# Side-chain swaps in a minibinder for an IstB-like protein

The target was a bacterial IstB-like ATP-binding protein domain-containing protein.

Target sequence: MGMASRKHFEQAATSIAALGRSELKRRIKNFRGRFRLDFTEDYLNDLSVDRLRHILLAALINAKAHG

Starting binder: SPEELDEELADYLYQVIVLIAGEYFDSPEDIMEFMMALSENPEDNIYEILRVLKNYGISAEEFREFLKHVNLPKEDVEALVRMYEEVLEEGQ

Predicted structure:
């Protein structure tokens, strides 16, 4: 993992940590990469805020890796 | 072969990967490590991705449970689970 990739990861993690539940859900549901994140509403509503943050972070990392 | 890889199944598999990363790991660093292991292959090879999941100890039952949280056709659920069961049986 290069210096640029780690810096991007750290910036993303920091930015995401400031987001609340409603904004996290909105960003996951509106995520635009090679494919959409079409998760069930019941699942998203049952997750903790920390798990929502981790999901959004993973989605951002995946989008970077695959363009 | 990579050329015969179903792009639809790969797209659903990557959605499940995002869920696994968000649920299985307790730190952003562990999430990054998991996602980097998946990106070591420059092509979208479903079987290679599934082998990474096997190495992390994810059971076929757990994999199917994650698939329930993605809106995909039942036939695609069964196809992905069958492929993962094949991977889990390798070397037995």
């Amino acid at each position: 993992m290069g210096m640029a990739s780690r810096k991007h990861f750290e910036q993303a993690a920091t930015s995401i940590a400031a987001l609340g539940r409603s904004e996290l859900k909105r960003r996951i549901k509106n995520f635009r990469g090679r494919f959409r994140l079409d998760f069930t509403e019941d699942y998203l509503n049952d997750l903790s805020v920390d798990r929502l943050r981790h999901i959004l972070l993973a989605a951002l990392i995946n989008a970077k890796a695959h363009g | 072969s990579p050329e015969e890889l179903d792009e639809e199944l790969a797209d659903y598999l990557y959605q499940v990967i995002v869920l696994i990363a968000g649920e299985y790991f307790d730190s952003p660093e562990d999430i990054m490590e998991f996602m980097m292991a998946l990106s070591e292959n420059p092509e979208d090879n479903i079987y290679e991705i599934l082998r990474v999941l096997k190495n992390y100890g994810i059971s076929a039952e757990e994999f199917r449970e994650f698939l329930k949280h993605v809106n995909l056709p039942k036939e695609d659920v069964e196809a992905l689970v069958r492929m993962y069961e094949e991977v889990l049986e390798e070397g037995q």

Nothing was measured in the lab: every structure and binding outcome here is a model's prediction.

1. Bearing V18T and F25L, the binder was predicted to bind much less strongly than the starting design, which stayed the reference. T18 kept valine's contacts with target I55, A58 and A59 and added F39, but its hydroxyl may have suited that greasy patch poorly. The backbone hydrogen bond at binder position 25 moved from target R51 to H54.

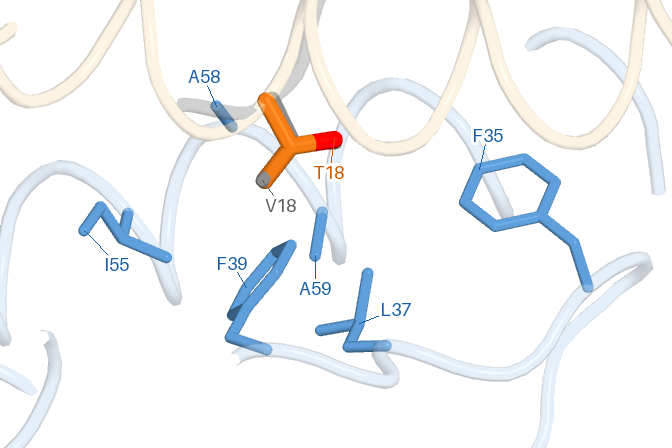
V18T near target F39, I55, A58 and A59, with the old side chain gray, the new one orange and target residues blue. The close-ups each come from a single predicted structure, whose polar contacts are dashed; the text follows the consensus of the predictions, so the two can differ.

2. For L19A, G22N and F25M, the predicted call was binding sharply down. Binder L19 had lain against target F39, Y43 and I55, whereas alanine reached only Y43. N22 gained a hydrogen bond to Y43, and M25 kept the backbone bond to target R51. Lost hydrophobic packing plausibly outweighed the new bond.

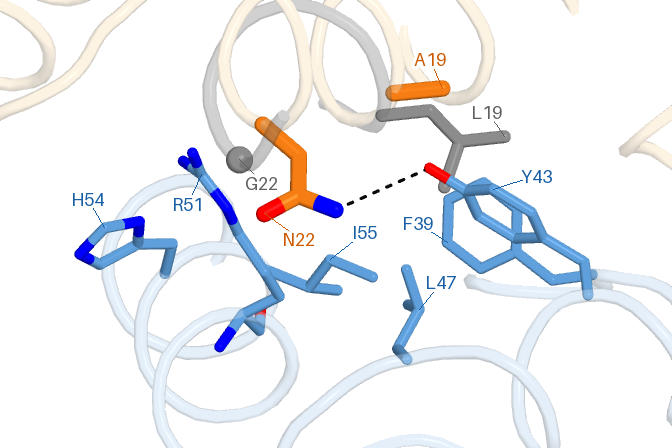
G22N and L19A near target F39, Y43, R51 and I55.

3. With G22A and M32I, modelled binding rose, and this variant became the reference. A22 kept glycine's backbone bond to target R51 while its methyl met H54 and I55. I32 held methionine's contacts with target F9 and I61 and added E10. Either gain might have offset binder E23 losing its hydrogen bond to target Y43.

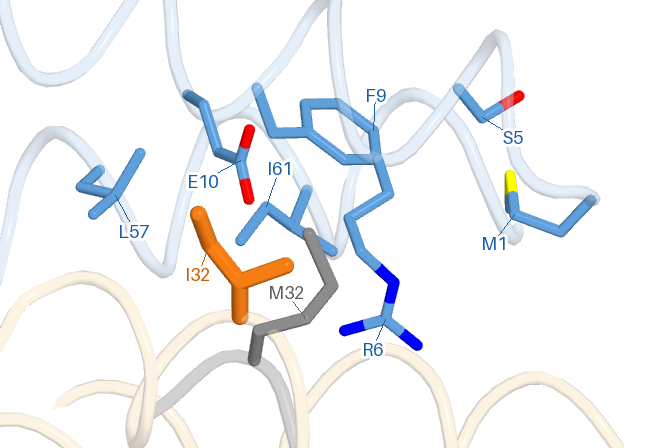
M32I near target F9, E10 and I61.

4. Predictions for L19N, E23R and I31V suggested much poorer binding. N19 hydrogen-bonded to target Y43 but lost I55, and R23 replaced a salt bridge to target R51 with a like charge. V31 still touched target H54, L57 and A58, making the other two swaps the likelier culprits.

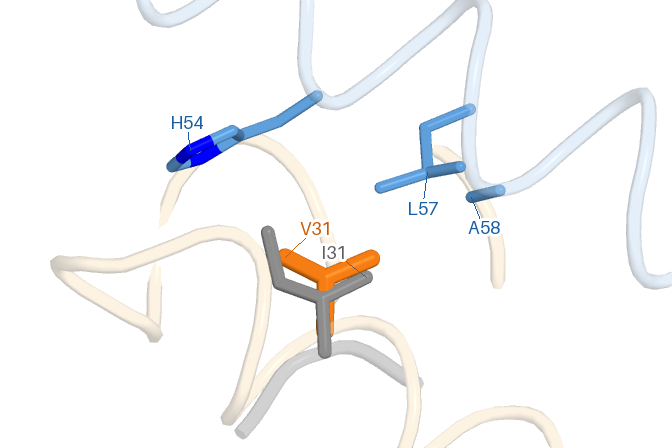
I31V near target H54, L57 and A58.

5. With E23Q and M36I, engagement was expected to be roughly preserved, and the reference stayed. Q23 gave up the salt bridge to target R51, while I36 kept target M1 and R6 but lost F9. Neither lost contact appeared essential.

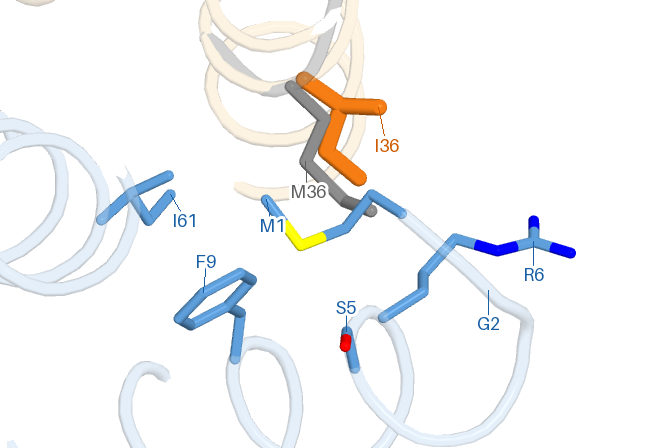
M36I near target M1, R6 and F9.

6. Carrying D11V, A22L and E23G, the binder was predicted to bind far less strongly. The model could not place it reliably, so the new contacts were unknown. The swaps removed acids that had paired with target R34 and R51, and leucine may have been too bulky for alanine's spot against target H54 and I55.

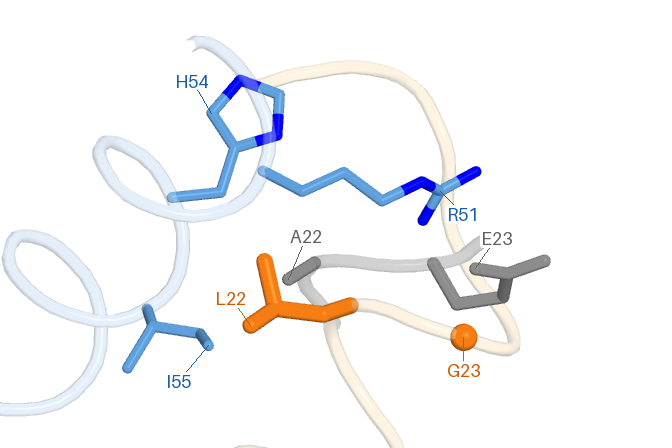
A22L and E23G near target R51, H54 and I55.

7. The computed call for H69Y and N71A was binding steeply down. Y69 still rested on target Y43 but lost histidine's backbone bond to T40. Binder N71 had hydrogen-bonded to both the backbone and side chain of target D38, which alanine only grazed. Together, the swaps seemed to unfasten the binder from this target loop.

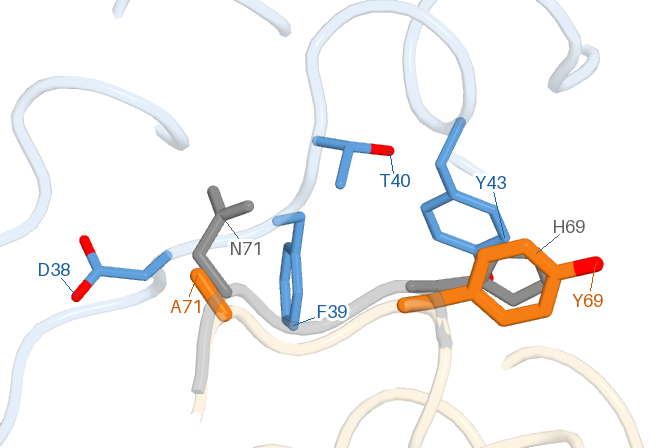
H69Y and N71A near target D38, T40 and Y43.

8. With D11G, F25Y and S39V, binding rose, per the model, giving a new reference. Y25 made a backbone bond to target R51, which F25 had only brushed. However, G11 lost the salt bridge to target R34 and most contact with F35, and V39 traded target A65 for faint contact with I61 and N62. The contacts did not clearly explain the gain.

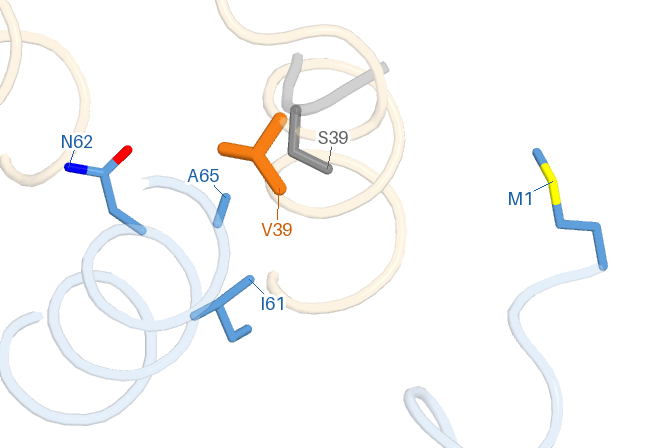
S39V near target I61, N62 and A65.

9. Modelling A37S and G91P suggested essentially unchanged binding, and neither was kept. These binder positions had no lasting contact with the target before or after, which probably explains the tolerance.

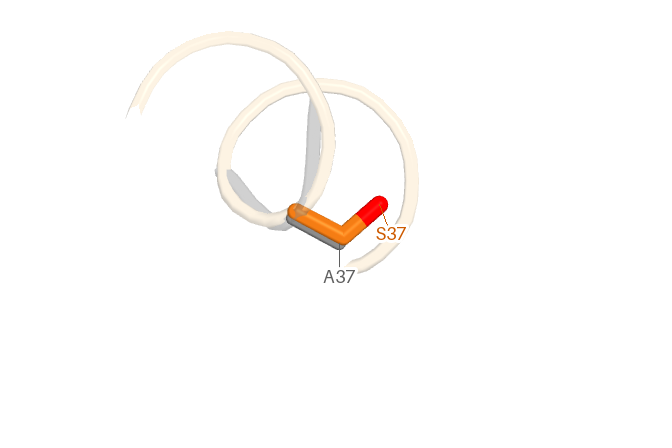
A37S, with no target residue close enough to draw.

10. With V18Y and A22T, engagement was expected to be impaired. Y18 left target I55, reached F35 and L37, and hydrogen-bonded to N62. T22 stayed against target H54 and I55, but its backbone bond to R51 was gone, as were the bonds from binder Y25 and D26 to that arginine. The larger side chains may have disturbed the fit.

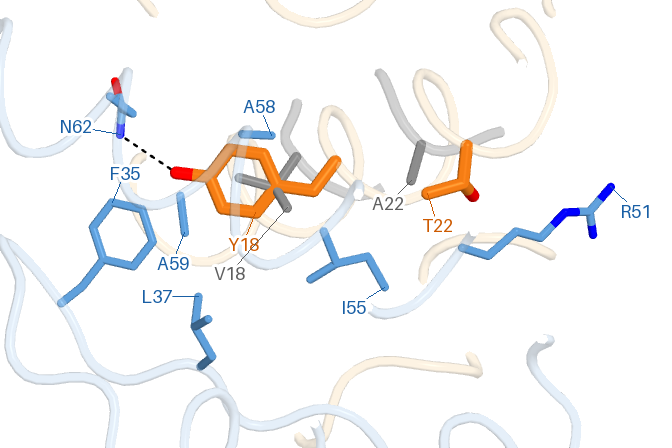
V18Y and A22T near target F35, L37, R51, I55 and N62.

11. Bearing A22I and M35I, the binder was predicted to bind much more weakly. I22 traded target H54 for L47, and I35 only skimmed target A58, where methionine had covered A58, I61 and N62. The binder shifted, with its V18 leaving target A58 and A59. Crowding at 22 and lost reach at 35 could both have contributed.

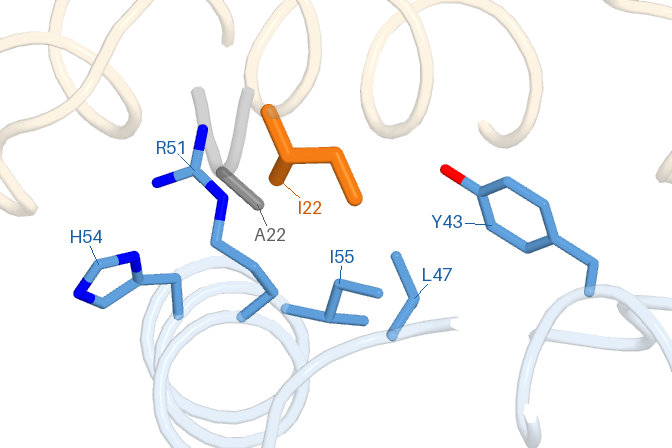
A22I near target L47, R51, H54 and I55.

12. For A22E and E23D, the model's call was binding far down. Both new acids formed salt bridges with target R51, but the backbone bonds to it from binder positions 22 and 25 disappeared, and binder L19 left target I55. Charge pairing apparently could not replace alanine's close fit.

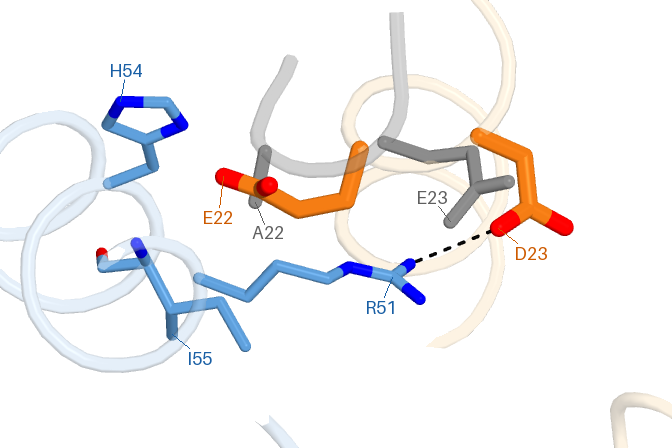
A22E and E23D near target R51, H54 and I55.

13. With E7D, G11T and I32Q, modelled binding dropped. Binder position 7 stayed clear of the target, and T11 gained packing against target F35. Q32 kept target F9 and I61 but lost R6 and E10, and its polar amide was probably a poorer partner for those hydrophobic side chains.

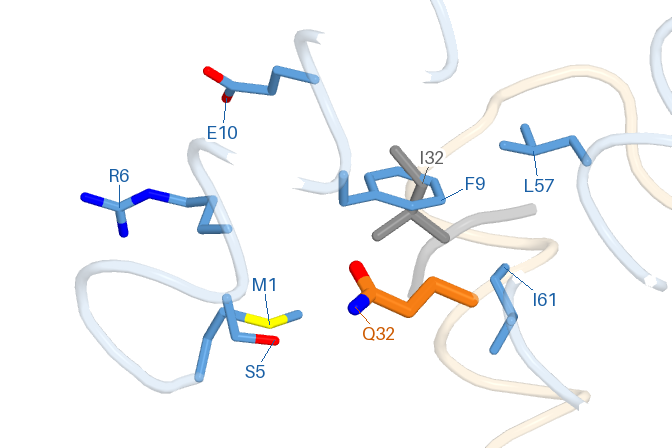
I32Q near target R6, F9, E10 and I61.

14. Predictions for Y25S, M36F and E40L pointed to poorer binding. S25 kept the backbone bond to target R51, and F36 spread beyond target R6 and F9 to M1, S5 and I61. Yet L40 lost glutamate's contact with target M1, and binder D26 lost its salt bridge to R51. No single cause stood out.

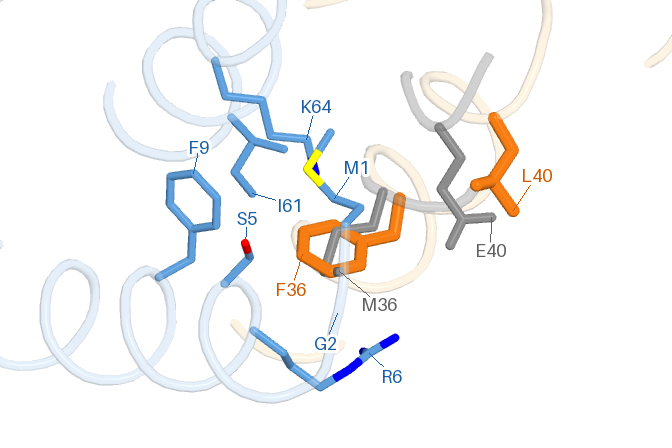
M36F and E40L near target M1, S5, R6, F9 and I61.

15. With I32M and V39K, engagement was predicted to suffer. The restored methionine held target F9 and I61 but exchanged R6 and E10 for M1, while K39 reached target A65. This fitted a preference for isoleucine at 32, though the added positive charge could also have been responsible.

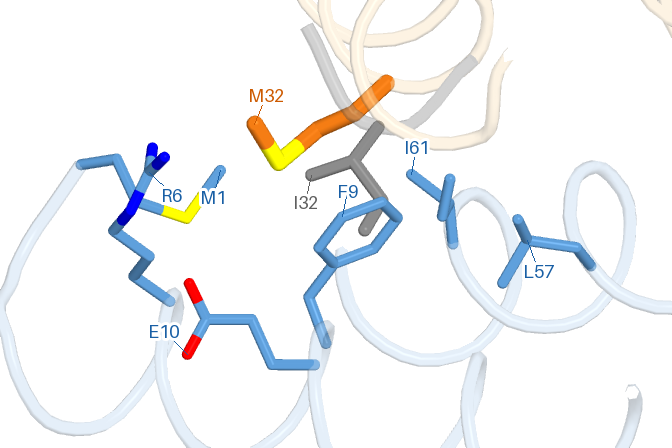
I32M near target M1, R6, F9, E10 and I61.

16. Carrying E7K and Q15K, the binder was expected to bind far less strongly. Position 7 again made no stable contact. Binder Q15 had nestled against target F35, L37 and F39 and hydrogen-bonded to the backbone of R36 and D38. Lysine offered only a salt bridge to D38, and binder N71 lost part of its hold on that loop, making Q15K the likelier cause.

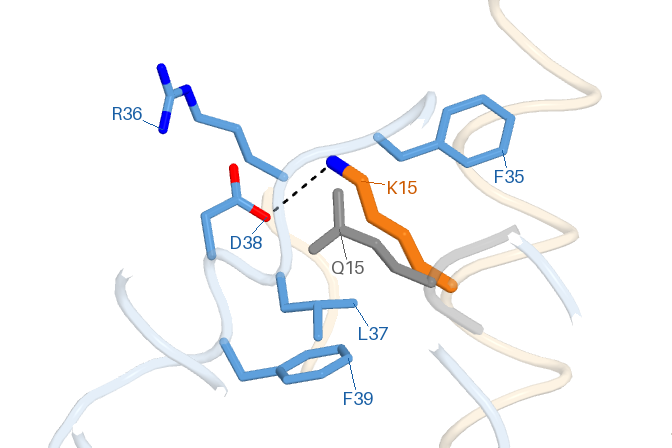
Q15K near target F35, R36, L37, D38 and F39.

17. The predicted call for V18I and E43G was binding up, and the variant became the reference. I18 touched the same target I55, A58 and A59 as valine, perhaps filling the space better with its extra carbon. Binder G43 just brushed target H66, where glutamate had made no lasting contact. The two effects could not be separated.

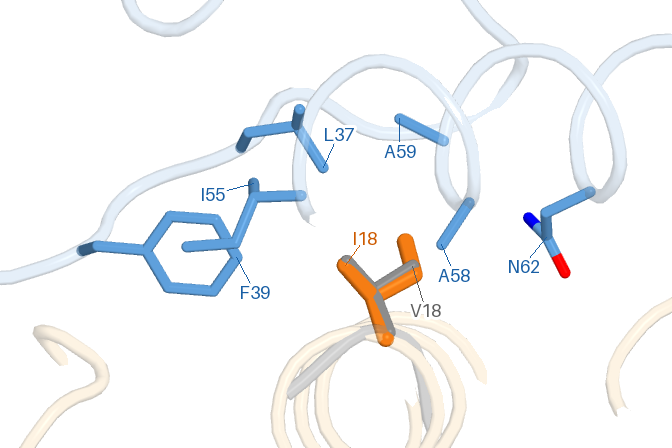
V18I near target I55, A58 and A59.

18. With G11I, P28Y and M35Y, binding fell steeply, per the model. I11 gained packing on target F35, Y28 extended from target A13 to A17, R53, H54 and L57, and Y35 added a hydrogen bond to target N62. But binder Y14 lost N62, and binder Q15 lost its bond to the target R36 backbone. The added bulk may have unsettled existing contacts.

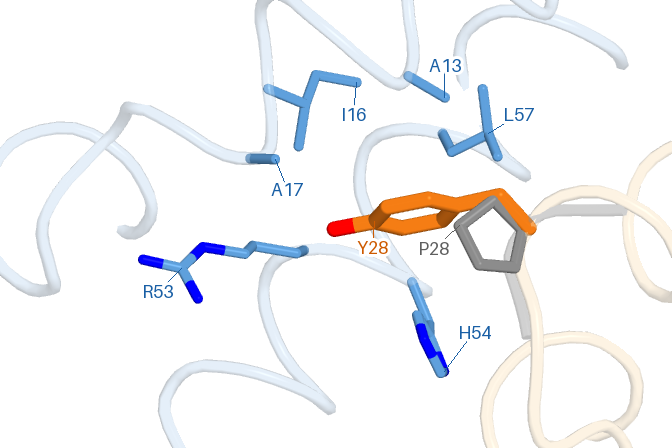
P28Y near target A13, A17, R53, H54 and L57.

The best design was variant 17, carrying D11G, V18I, G22A, F25Y, M32I, S39V and E43G. It had a confidently modelled interface and was predicted to bind far better than the starting design.

Final binder: SPEELDEELAGYLYQVIILIAAEYYDSPEDIIEFMMALVENPGDNIYEILRVLKNYGISAEEFREFLKHVNLPKEDVEALVRMYEEVLEEGQ

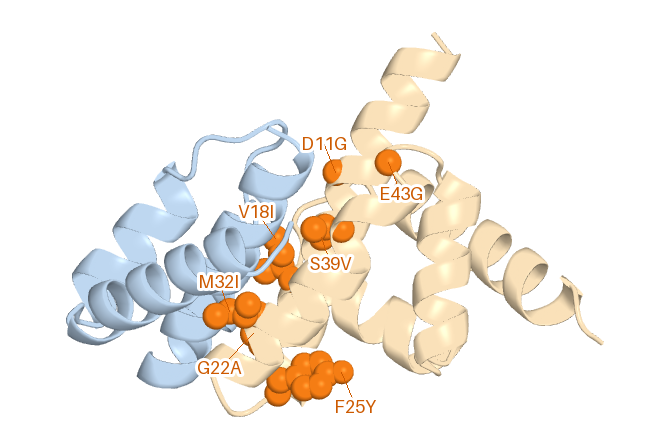
The final complex, with the target pale blue, the binder pale orange and side chains changed from the start as orange spheres.

Since swaps always came in groups, the preferences at individual positions are inferences. The predictions favor a closely fitted hydrophobic core on the binder: isoleucine at 18 against target I55, A58 and A59, leucine at 19 against target F39, Y43 and I55, and a small alanine at 22. On the binder's second helix, they favor I32 against target F9 and I61 and the long, flexible M35 across target A58, I61 and N62, with I31 packing alongside.

They also favor keeping binder Q15, H69 and N71, which hydrogen-bond to the backbone of the target loop from R36 to T40. Binder positions 37 and 91 appeared tolerant, and the acid at 23 seemed dispensable.

The changes to avoid, by these predictions, are anything larger than alanine at 22, polar side chains at 18, 19 or 32, and new salt bridges that cost backbone hydrogen bonds. Variants with large aromatics at 18, 28, 35 or 36 gained contacts there yet lost predicted binding, so a snug fit seemed to matter more than a wider footprint.